# Side-chain replacements in a nanobody against a bacterial DNA-binding protein

The target is a bacterial DNA-binding protein, or possibly one domain of it: MADTAKISDLLEALDRLSPRIPVQIDLWSVREIAAYLKRSDAVVRDRIVAIPDFPPAIRLPTASGIGRGQPLWKARDVIAWAENYQERD

The starting binder is a nanobody, numbered sequentially along its chain: DVQLVESGGGLVQPGGSLRLSCAYSGSISSNSIMDWYRQAPGKERELVAGIIRTPKTGADSTNYADSVKGRFTISRDSAKNTVYLQMNSLKPEDTAVYYCNALVFRRGGLQDYWGQGTQVTVSS

Predicted complex (target, then binder):
């Protein structure tokens, strides 16, 4: 009950936001991660998210509570992870 | 920029061993993802082995395709800017062109670099 209501509130907030959701609150699917990294969905799904220190996925419950949703990641966590690997000038 | 040069390929009998080397130039951090892929004639390129040094722990993490586990070992010598693939107990099915690949984190995105490949042939 409480978990479903809390997650439903989050989903509604995401739906109300414009397509340019602020990154600190954004949740990314494989598609958004791939866009950020400029790689294919397949490379991200099969190689990148399997890296041991990649951020953990969030799998939101469905509105019915049956099954698990597609994996999502906090955008800020993915960005922080990638920046730990970034070459400096 | 980043350049990758593979070496160590050749002709070997079944059961034999080879060590492939991938020398990389340019400014690659030890945190880059370094992979070996292979492509046999008429087949798609497949991941063979990968190595990454995670920034948080500083430790190397490795992964292998099921078909090579226990026979192949990937390693990195950062002082020599080289990644190795030690291939033991070679089988005819291991015959392929082997490619070194680096996934490098850049400001503009994750950049993909490939070597030209080195031929490995396992036959009598």
């Amino acid at each position: 009950m409480a978990d479903t209501a809390k997650i439903s509130d989050l989903l509604e907030a995401l739906d109300r936001l414009s397509p340019r959701i602020p990154v600190q609150i954004d949740l990314w699917s494989v598609r958004e991660i791939a866009a950020y990294l400029k790689r294919s969905d397949a490379v991200v799904r099969d190689r990148i998210v399997a890296i041991p220190d990649f951020p953990p996925a969030i799998r939101l419950p469905t509105a019915s509570g049956i099954g698990r949703g597609q994996p999502l990641w906090k955008a800020r966590d993915v960005i922080a992870w990638a920046e730990n690997y970034q070459e400096r000038d | 920029d980043v350049q990758l040069v593979e070496s160590g390929g050749g002709l070997v009998q079944p059961g034999g061993s080879l060590r492939l080397s991938c020398a990389y130039s340019g400014s690659i951090s030890s945190n880059s993802i370094m992979d070996w892929y292979r492509q046999a004639p008429g087949k798609e390129r497949e991941l063979v082995a990968g190595i990454i040094r995670t920034p948080k722990t500083g430790a190397d993490s490795t992964n292998y395709a099921d078909s090579v586990k226990g026979r192949f070992t990937i390693s990195r010598d950062s002082a020599k800017n080289t990644v190795y693939l030690q291939m033991n107990s070679l089988k005819p099915e291991d015959t392929a062109v082997y490619y070194c690949n680096a996934l490098v984190f850049r400001r503009g995105g994750l950049q993909d670099y490939w070597g030209q490949g080195t031929q490995v042939t396992v036959s009598s």

All structures and binding outcomes here are computed estimates, and none has been measured.

## Trial 1: S to R at position 29

S29 lies in the binder's CDR1. The starting design has no reliable docked arrangement, so the serine has no known partners. If it becomes arginine, binding is likely to be comparable. The complex remains unresolved, and the starting design stays the incumbent, the best design so far.

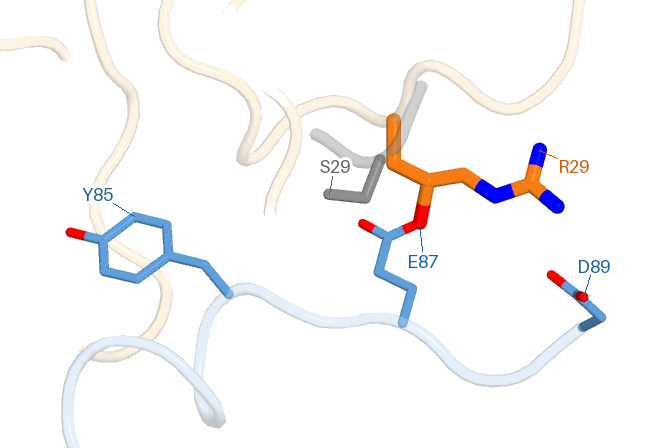
S to R at position 29 near target Y85, E87 and D89, with the old side chain gray, the new one orange and target residues blue. Throughout, dashed lines are the polar contacts of just the one model drawn; the text goes by what most predictions agree on, which may be fewer bonds.

## Trial 2: P to V at position 55

P55, in CDR2, likewise has no assignable contacts. Valine at this position is predicted to favor binding, and the variant becomes the incumbent. A defined complex emerges, with V55 resting against target N84 and Y85 and hydrogen bonding to Y85 through its backbone. Removing the proline ring frees a backbone NH and relaxes the loop, which may let it settle on the helix end.

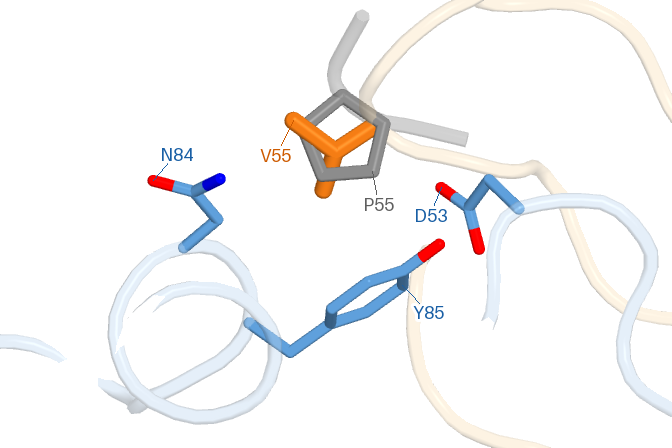
P to V at position 55, with target D53, N84 and Y85.

## Trial 3: I to A at position 51

The binder's I51, in CDR2, only grazes target R47. The calculations indicate that alanine here strongly disfavors complex formation. No credible binding geometry remains, and the incumbent stands. So slight a contact does not explain the loss; the isoleucine may instead support CDR2 from within the nanobody.

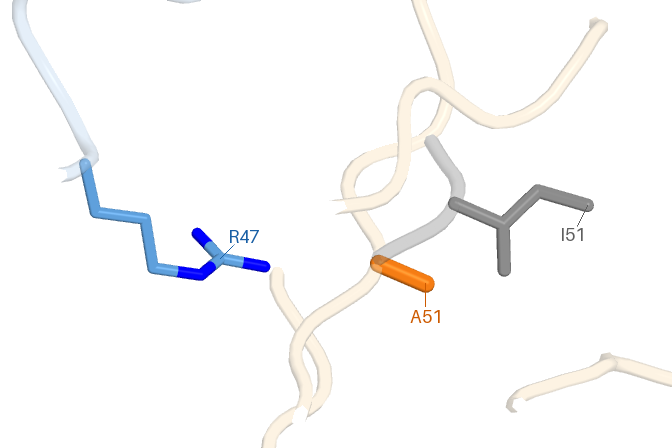
I to A at position 51 of the binder, with target R47.

## Trial 4: T to L at position 54

T54, in CDR2, lies against P52 and D53 in a target loop. Introducing leucine should make binding tighter, by prediction, and this variant becomes the incumbent. L54 keeps the same partners, while L110 in the binder's CDR3 gains a backbone hydrogen bond to target R39. The larger aliphatic side chain probably covers the nonpolar proline ring better than threonine does.

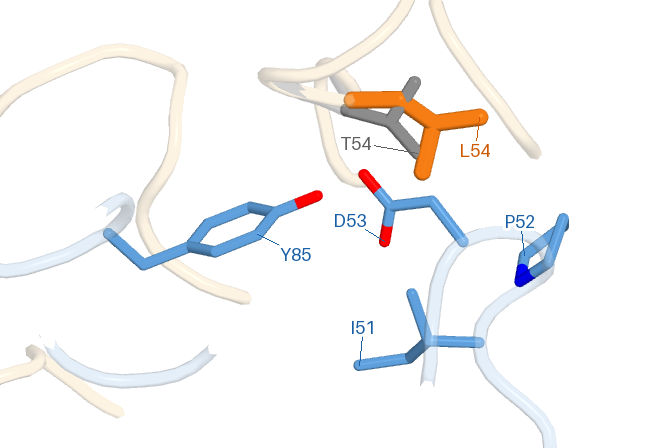
T to L at position 54, with target I51, P52, D53 and Y85.

## Trial 5: F to Y at position 105

F105, in CDR3, nestles against target W81, Y85 and Q86. If it becomes tyrosine, binding is likely to be much poorer, so the incumbent is retained.

Y105 hydrogen bonds to target Y36, pairs backbones with E87 and touches A82, E83, Y85 and Q86, but leaves W81. Binder S29 and S32 gain hydrogen bonds to E87, while the backbone bonds from binder K56 to target D53 and from binder L110 to target R39 disappear. The hydroxyl seems to displace the ring from a good aromatic seat, a cost the new polar contacts do not repay.

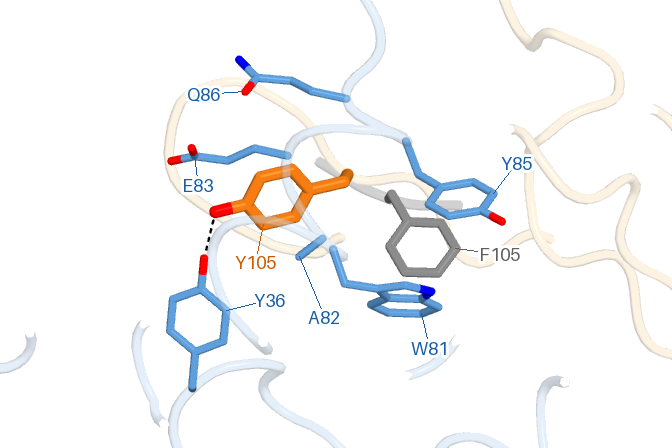
F to Y at position 105, with target Y36, W81, A82, E83, Y85 and Q86.

## Trial 6: L to F at position 54 and L to P at position 110

L54 covers target P52 and D53. L110, in CDR3, contacts target L37, R39 and I48, and its backbone hydrogen bonds to L37 and R39. Together, phenylalanine at 54 and proline at 110 are predicted to disfavor binding strongly. The model no longer places the binder reliably, and both are discarded. Proline cannot donate a backbone hydrogen bond, and phenylalanine may be too bulky, but their effects cannot be separated.

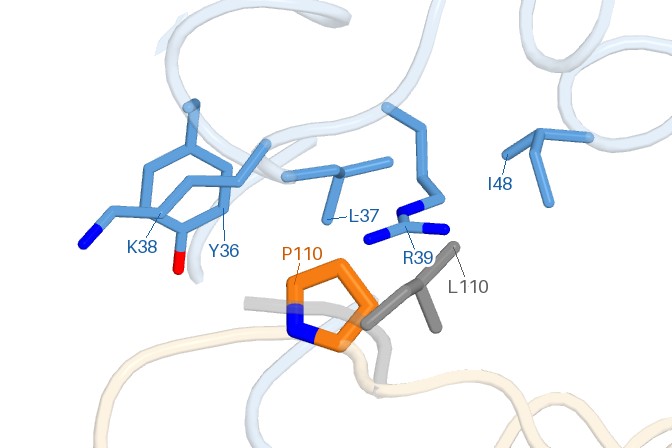
L to P at position 110, superimposed on the incumbent's pose, with target Y36, L37, K38, R39 and I48.

## Trial 7: V to I at position 104

V104, in CDR3, makes no persistent contact with the target. The calculations indicate that isoleucine is neutral toward complex formation. I104 also finds no steady partner, so its extra carbon presumably adds nothing to the interface. The incumbent keeps valine.

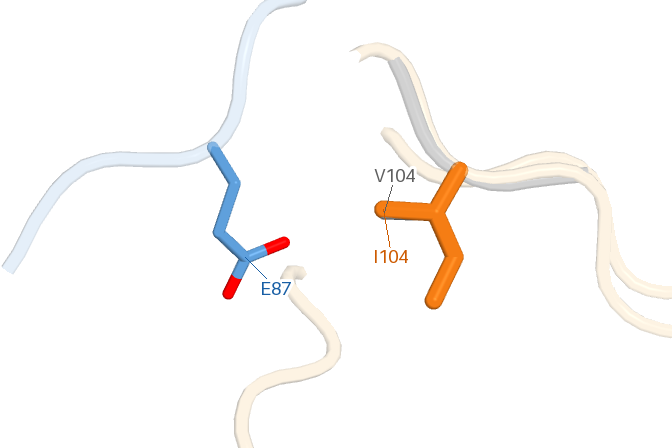
V to I at position 104, with target E87.

## Trial 8: V to S at position 55

V55 sits against target N84 and Y85, with a backbone hydrogen bond to the latter. Putting serine here is expected to make binding weaker, and valine stays. S55 preserves those contacts and adds a hydrogen bond to the N84 backbone, but the neighboring binder K56 loses its hold on target D53. Valine's nonpolar surface appears to be worth more than the added bond.

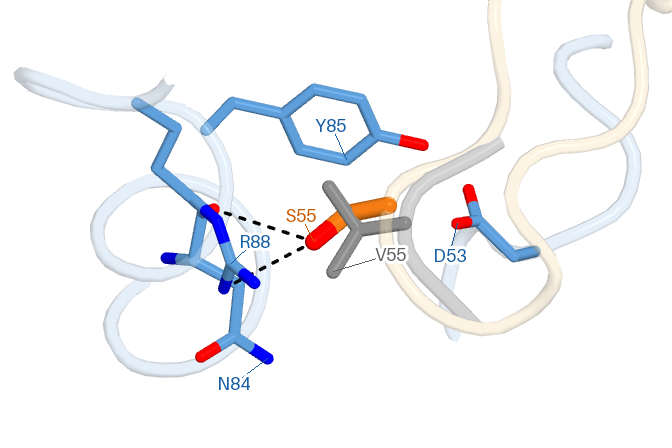
V to S at position 55, with target D53, N84, Y85 and R88.

## Trial 9: F to Y at position 105 and R to F at position 106

In CDR3, F105 contacts target W81, Y85 and Q86, while R106 just brushes Q86. If they become tyrosine and phenylalanine respectively, binding is likely to be poorer, and the incumbent holds.

Y105 again trades W81 for a hydrogen bond to target Y36, touching L37, A82, Y85 and Q86 and pairing backbones with E87. F106 leans on E87, binder S29 and S32 hydrogen bond to it, and binder K56 loses its bond to target D53. The predicted penalty is smaller than with tyrosine alone, suggesting that F106 partly compensates.

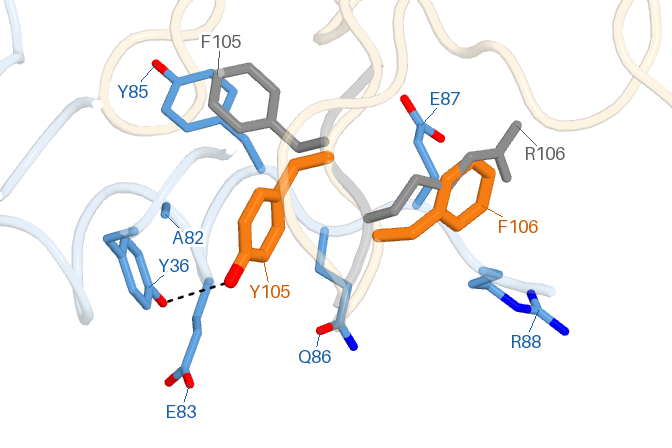
F to Y at position 105 and R to F at position 106, with target Y36, A82, E83, Y85, Q86, E87 and R88.

## Trial 10: I to E at position 33

I33, in CDR1, makes a hydrophobic contact with target I51. Glutamate at this position is predicted to disfavor binding strongly. The complex loses its defined arrangement, and isoleucine is kept. Although target R39 and R47 are nearby, a carboxylate pressed against an aliphatic side chain probably pays heavily for shedding its water.

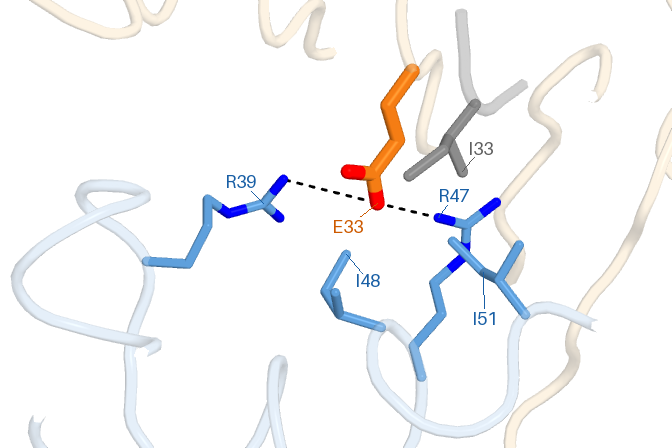
I to E at position 33, with target R39, R47, I48 and I51.

## Trial 11: N to S at position 31

N31, in CDR1, touches target Y85. The calculations indicate that serine leaves complex formation about as favorable as before. S31 retains the contact, binder S29 gains a hydrogen bond to target E87, and binder K56 loses its bond to target D53. Either small polar residue seems adequate, and the incumbent is unchanged.

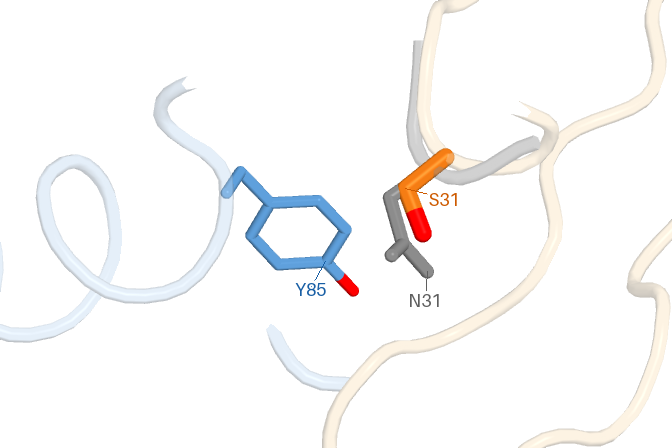
N to S at position 31, with target Y85.

## Trial 12: G to L at position 50 and F to Y at position 105

G50, in CDR2, lies at the fringe of target R47, and F105 rests on target W81, Y85 and Q86. Adding leucine at 50 and tyrosine at 105 is expected to make binding much weaker. No dependable complex is found, and neither replacement is kept. Leucine may crowd a space that suits glycine, but tyrosine alone already carries a large predicted penalty, so leucine's share is uncertain.

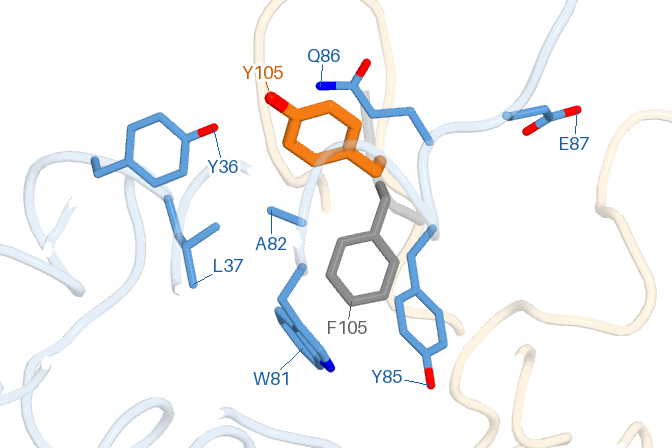
F to Y at position 105, superimposed on the incumbent's pose, with target Y36, L37, W81, A82, Y85, Q86 and E87.

## Trial 13: S to H at position 27

S27, in CDR1, has no lasting target contact. If it becomes histidine, binding is likely to be comparable. H27 is equally unengaged, although binder V55 gains a backbone hydrogen bond to target D53. The position appears to lie outside the interface, and the incumbent stays.

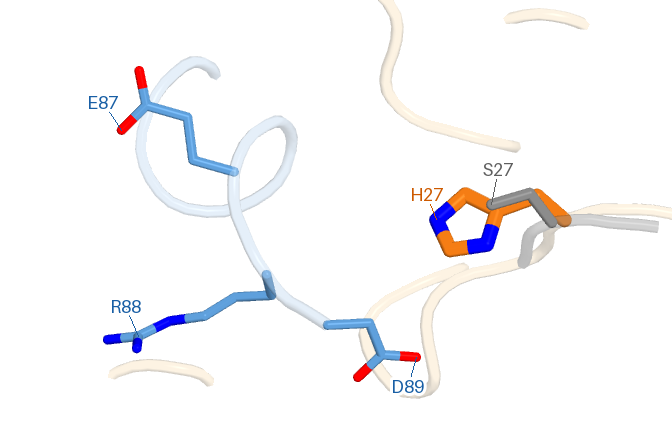
S to H at position 27, with target E87, R88 and D89.

## Trial 14: L to R at position 54

L54 lies over target P52 and D53. Arginine in its place is predicted to disfavor binding strongly. The binder has no trustworthy placement, and leucine is retained. The acidic D53 might seem to invite a positive charge, but the preference for leucine over both threonine and arginine suggests that this site mainly rewards nonpolar contact.

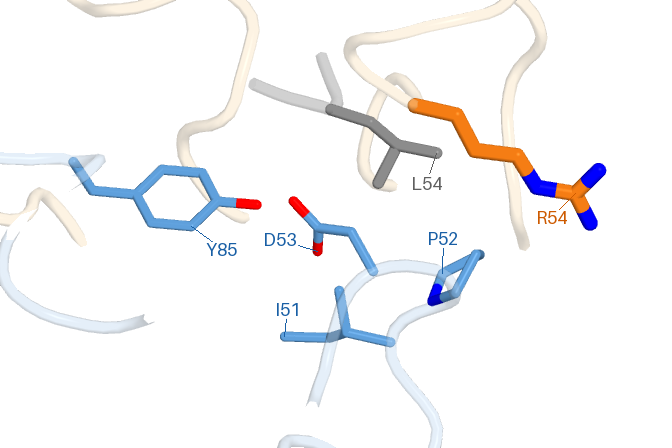
L to R at position 54, with target I51, P52, D53 and Y85.

## Trial 15: V to K at position 55

V55 contacts target N84 and Y85 and bonds to Y85 through its backbone. The calculations indicate that lysine is neutral toward complex formation, so valine remains. K55 keeps these interactions and adds a backbone hydrogen bond to target D53. Its methylene chain may supply the nonpolar surface that serine lacks, while its charge can reach solvent.

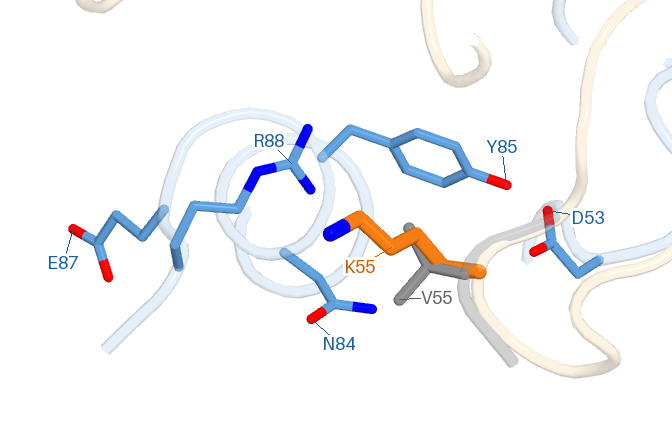
V to K at position 55, with target D53, N84, Y85, E87 and R88.

## Trial 16: I to P at position 52 and K to S at position 56

In CDR2, I52 bridges target I51 and Y85, while K56 lies along target D53 and hydrogen bonds to it through the backbone. Introducing proline at 52 and serine at 56 is expected to make binding much weaker. The docking becomes indeterminate, and the incumbent stands. Proline could distort the loop and serine could shrink the D53 contact; the trial does not distinguish these possibilities.

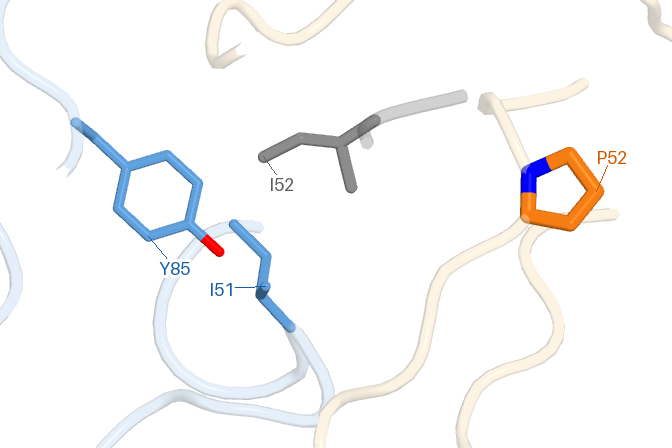
I to P at position 52, superimposed on the incumbent's pose, with target I51 and Y85.

## Trial 17: I to V at position 28 and L to M at position 103

I28, in CDR1, has no stable target contact, and L103, in CDR3, only skims target R39, V43 and I48. If they become valine and methionine respectively, binding is likely to be better, and the pair enters the incumbent.

V28 remains unengaged, whereas M103 settles against target V43. Binder L110 loses its backbone bond to target R39. Flexible, unbranched methionine may reach the helix more easily than leucine, but V28 could also help by shaping CDR1, and neither is tested alone.

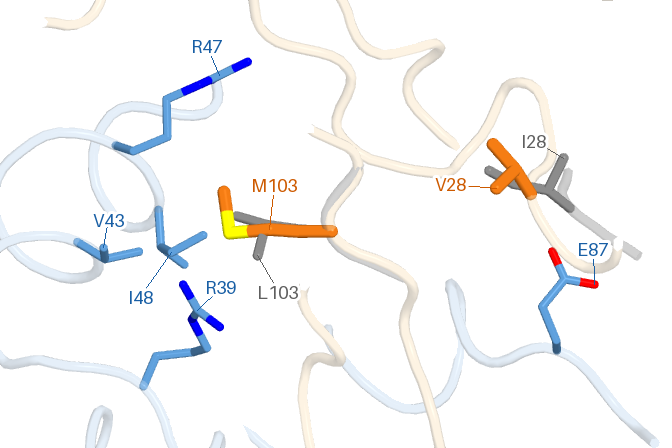
L to M at position 103 and I to V at position 28, with target R39, V43, R47, I48 and E87.

## Trial 18: S to T at position 29 and F to Y at position 105

In the new incumbent, S29 hydrogen bonds to target E87. F105 pairs backbones with E87 and contacts W81, Y85 and Q86. Threonine at 29 with tyrosine at 105 is predicted to disfavor binding strongly, and both are set aside.

T29 keeps its bond and lies closer against E87. Y105 once more leaves W81, bonding to Y36 and touching L37 and A82. Binder V104 gains contact with target E87 and binder R106 forms a salt bridge with target D89, but backbone bonds from binder K56, R106 and G108 to target D53, Q86 and K38, respectively, are lost. Given trial 5, tyrosine is the likelier cause.

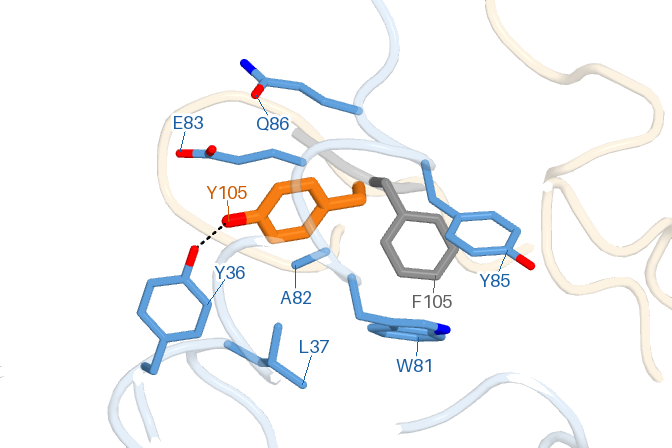
F to Y at position 105, with target Y36, L37, W81, A82, E83, Y85 and Q86.

## Trial 19: K to R at position 56

K56 rests against target D53 and makes a backbone hydrogen bond to it. The calculations indicate that arginine has a neutral influence on complex formation. R56 reproduces both interactions, as might be expected of another long, basic side chain, and the incumbent keeps lysine.

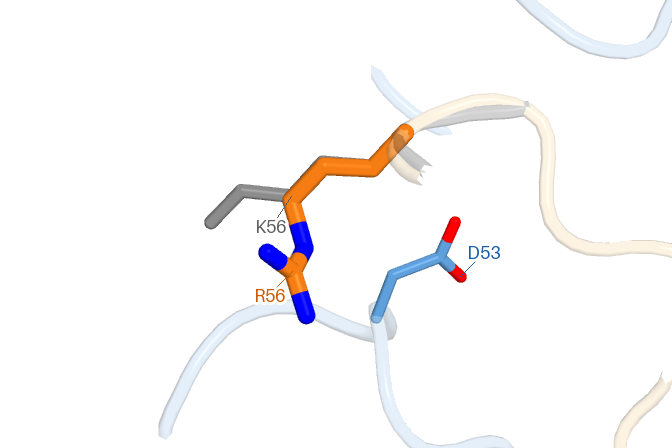
K to R at position 56, with target D53.

## The final design and what the target favors

The best design carries I to V at position 28, T to L at position 54, P to V at position 55 and L to M at position 103. It is predicted to bind far better than the start, with moderate confidence in the modelled interface.

Its sequence is: DVQLVESGGGLVQPGGSLRLSCAYSGSVSSNSIMDWYRQAPGKERELVAGIIRLVKTGADSTNYADSVKGRFTISRDSAKNTVYLQMNSLKPEDTAVYYCNAMVFRRGGLQDYWGQGTQVTVSS

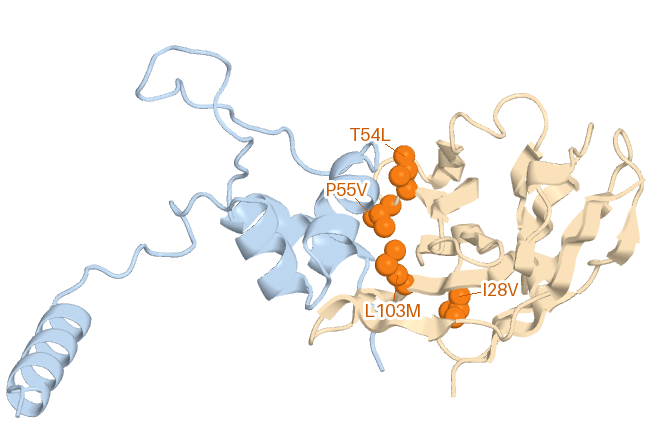
The whole final complex, with the target pale blue, the binder pale orange and side chains that differ from the start as orange spheres.

The predictions favor a nonpolar core. Binder I33 and I52 meet target I51, L54 covers target P52, and F105 sits against target W81 and Y85. Position 55 suits valine, or lysine with its long carbon chain, beside target N84 and Y85. M103 and L110 reach target V43 and I48, respectively, although methionine's benefit is seen only together with V28.

Polar contacts complete the modelled interface. Binder D35 and D112 form salt bridges with target R47 and R39, respectively, while framework N63 bonds to R47 and S29 to E87. The CDR3 backbone engages target L37, K38, Q86 and E87. Binder positions 27, 31, 56 and 104 tolerate the replacements tried, without predicted gain.

The predictions argue against glutamate at binder position 33, alanine at 51, arginine at 54, and proline or serine at 55; proline at 52 or 110 is suspect, though tried only in pairs. Most consistently, they disfavor tyrosine at 105. On this target, they favor preserving close nonpolar fit over trading it for an extra hydrogen bond.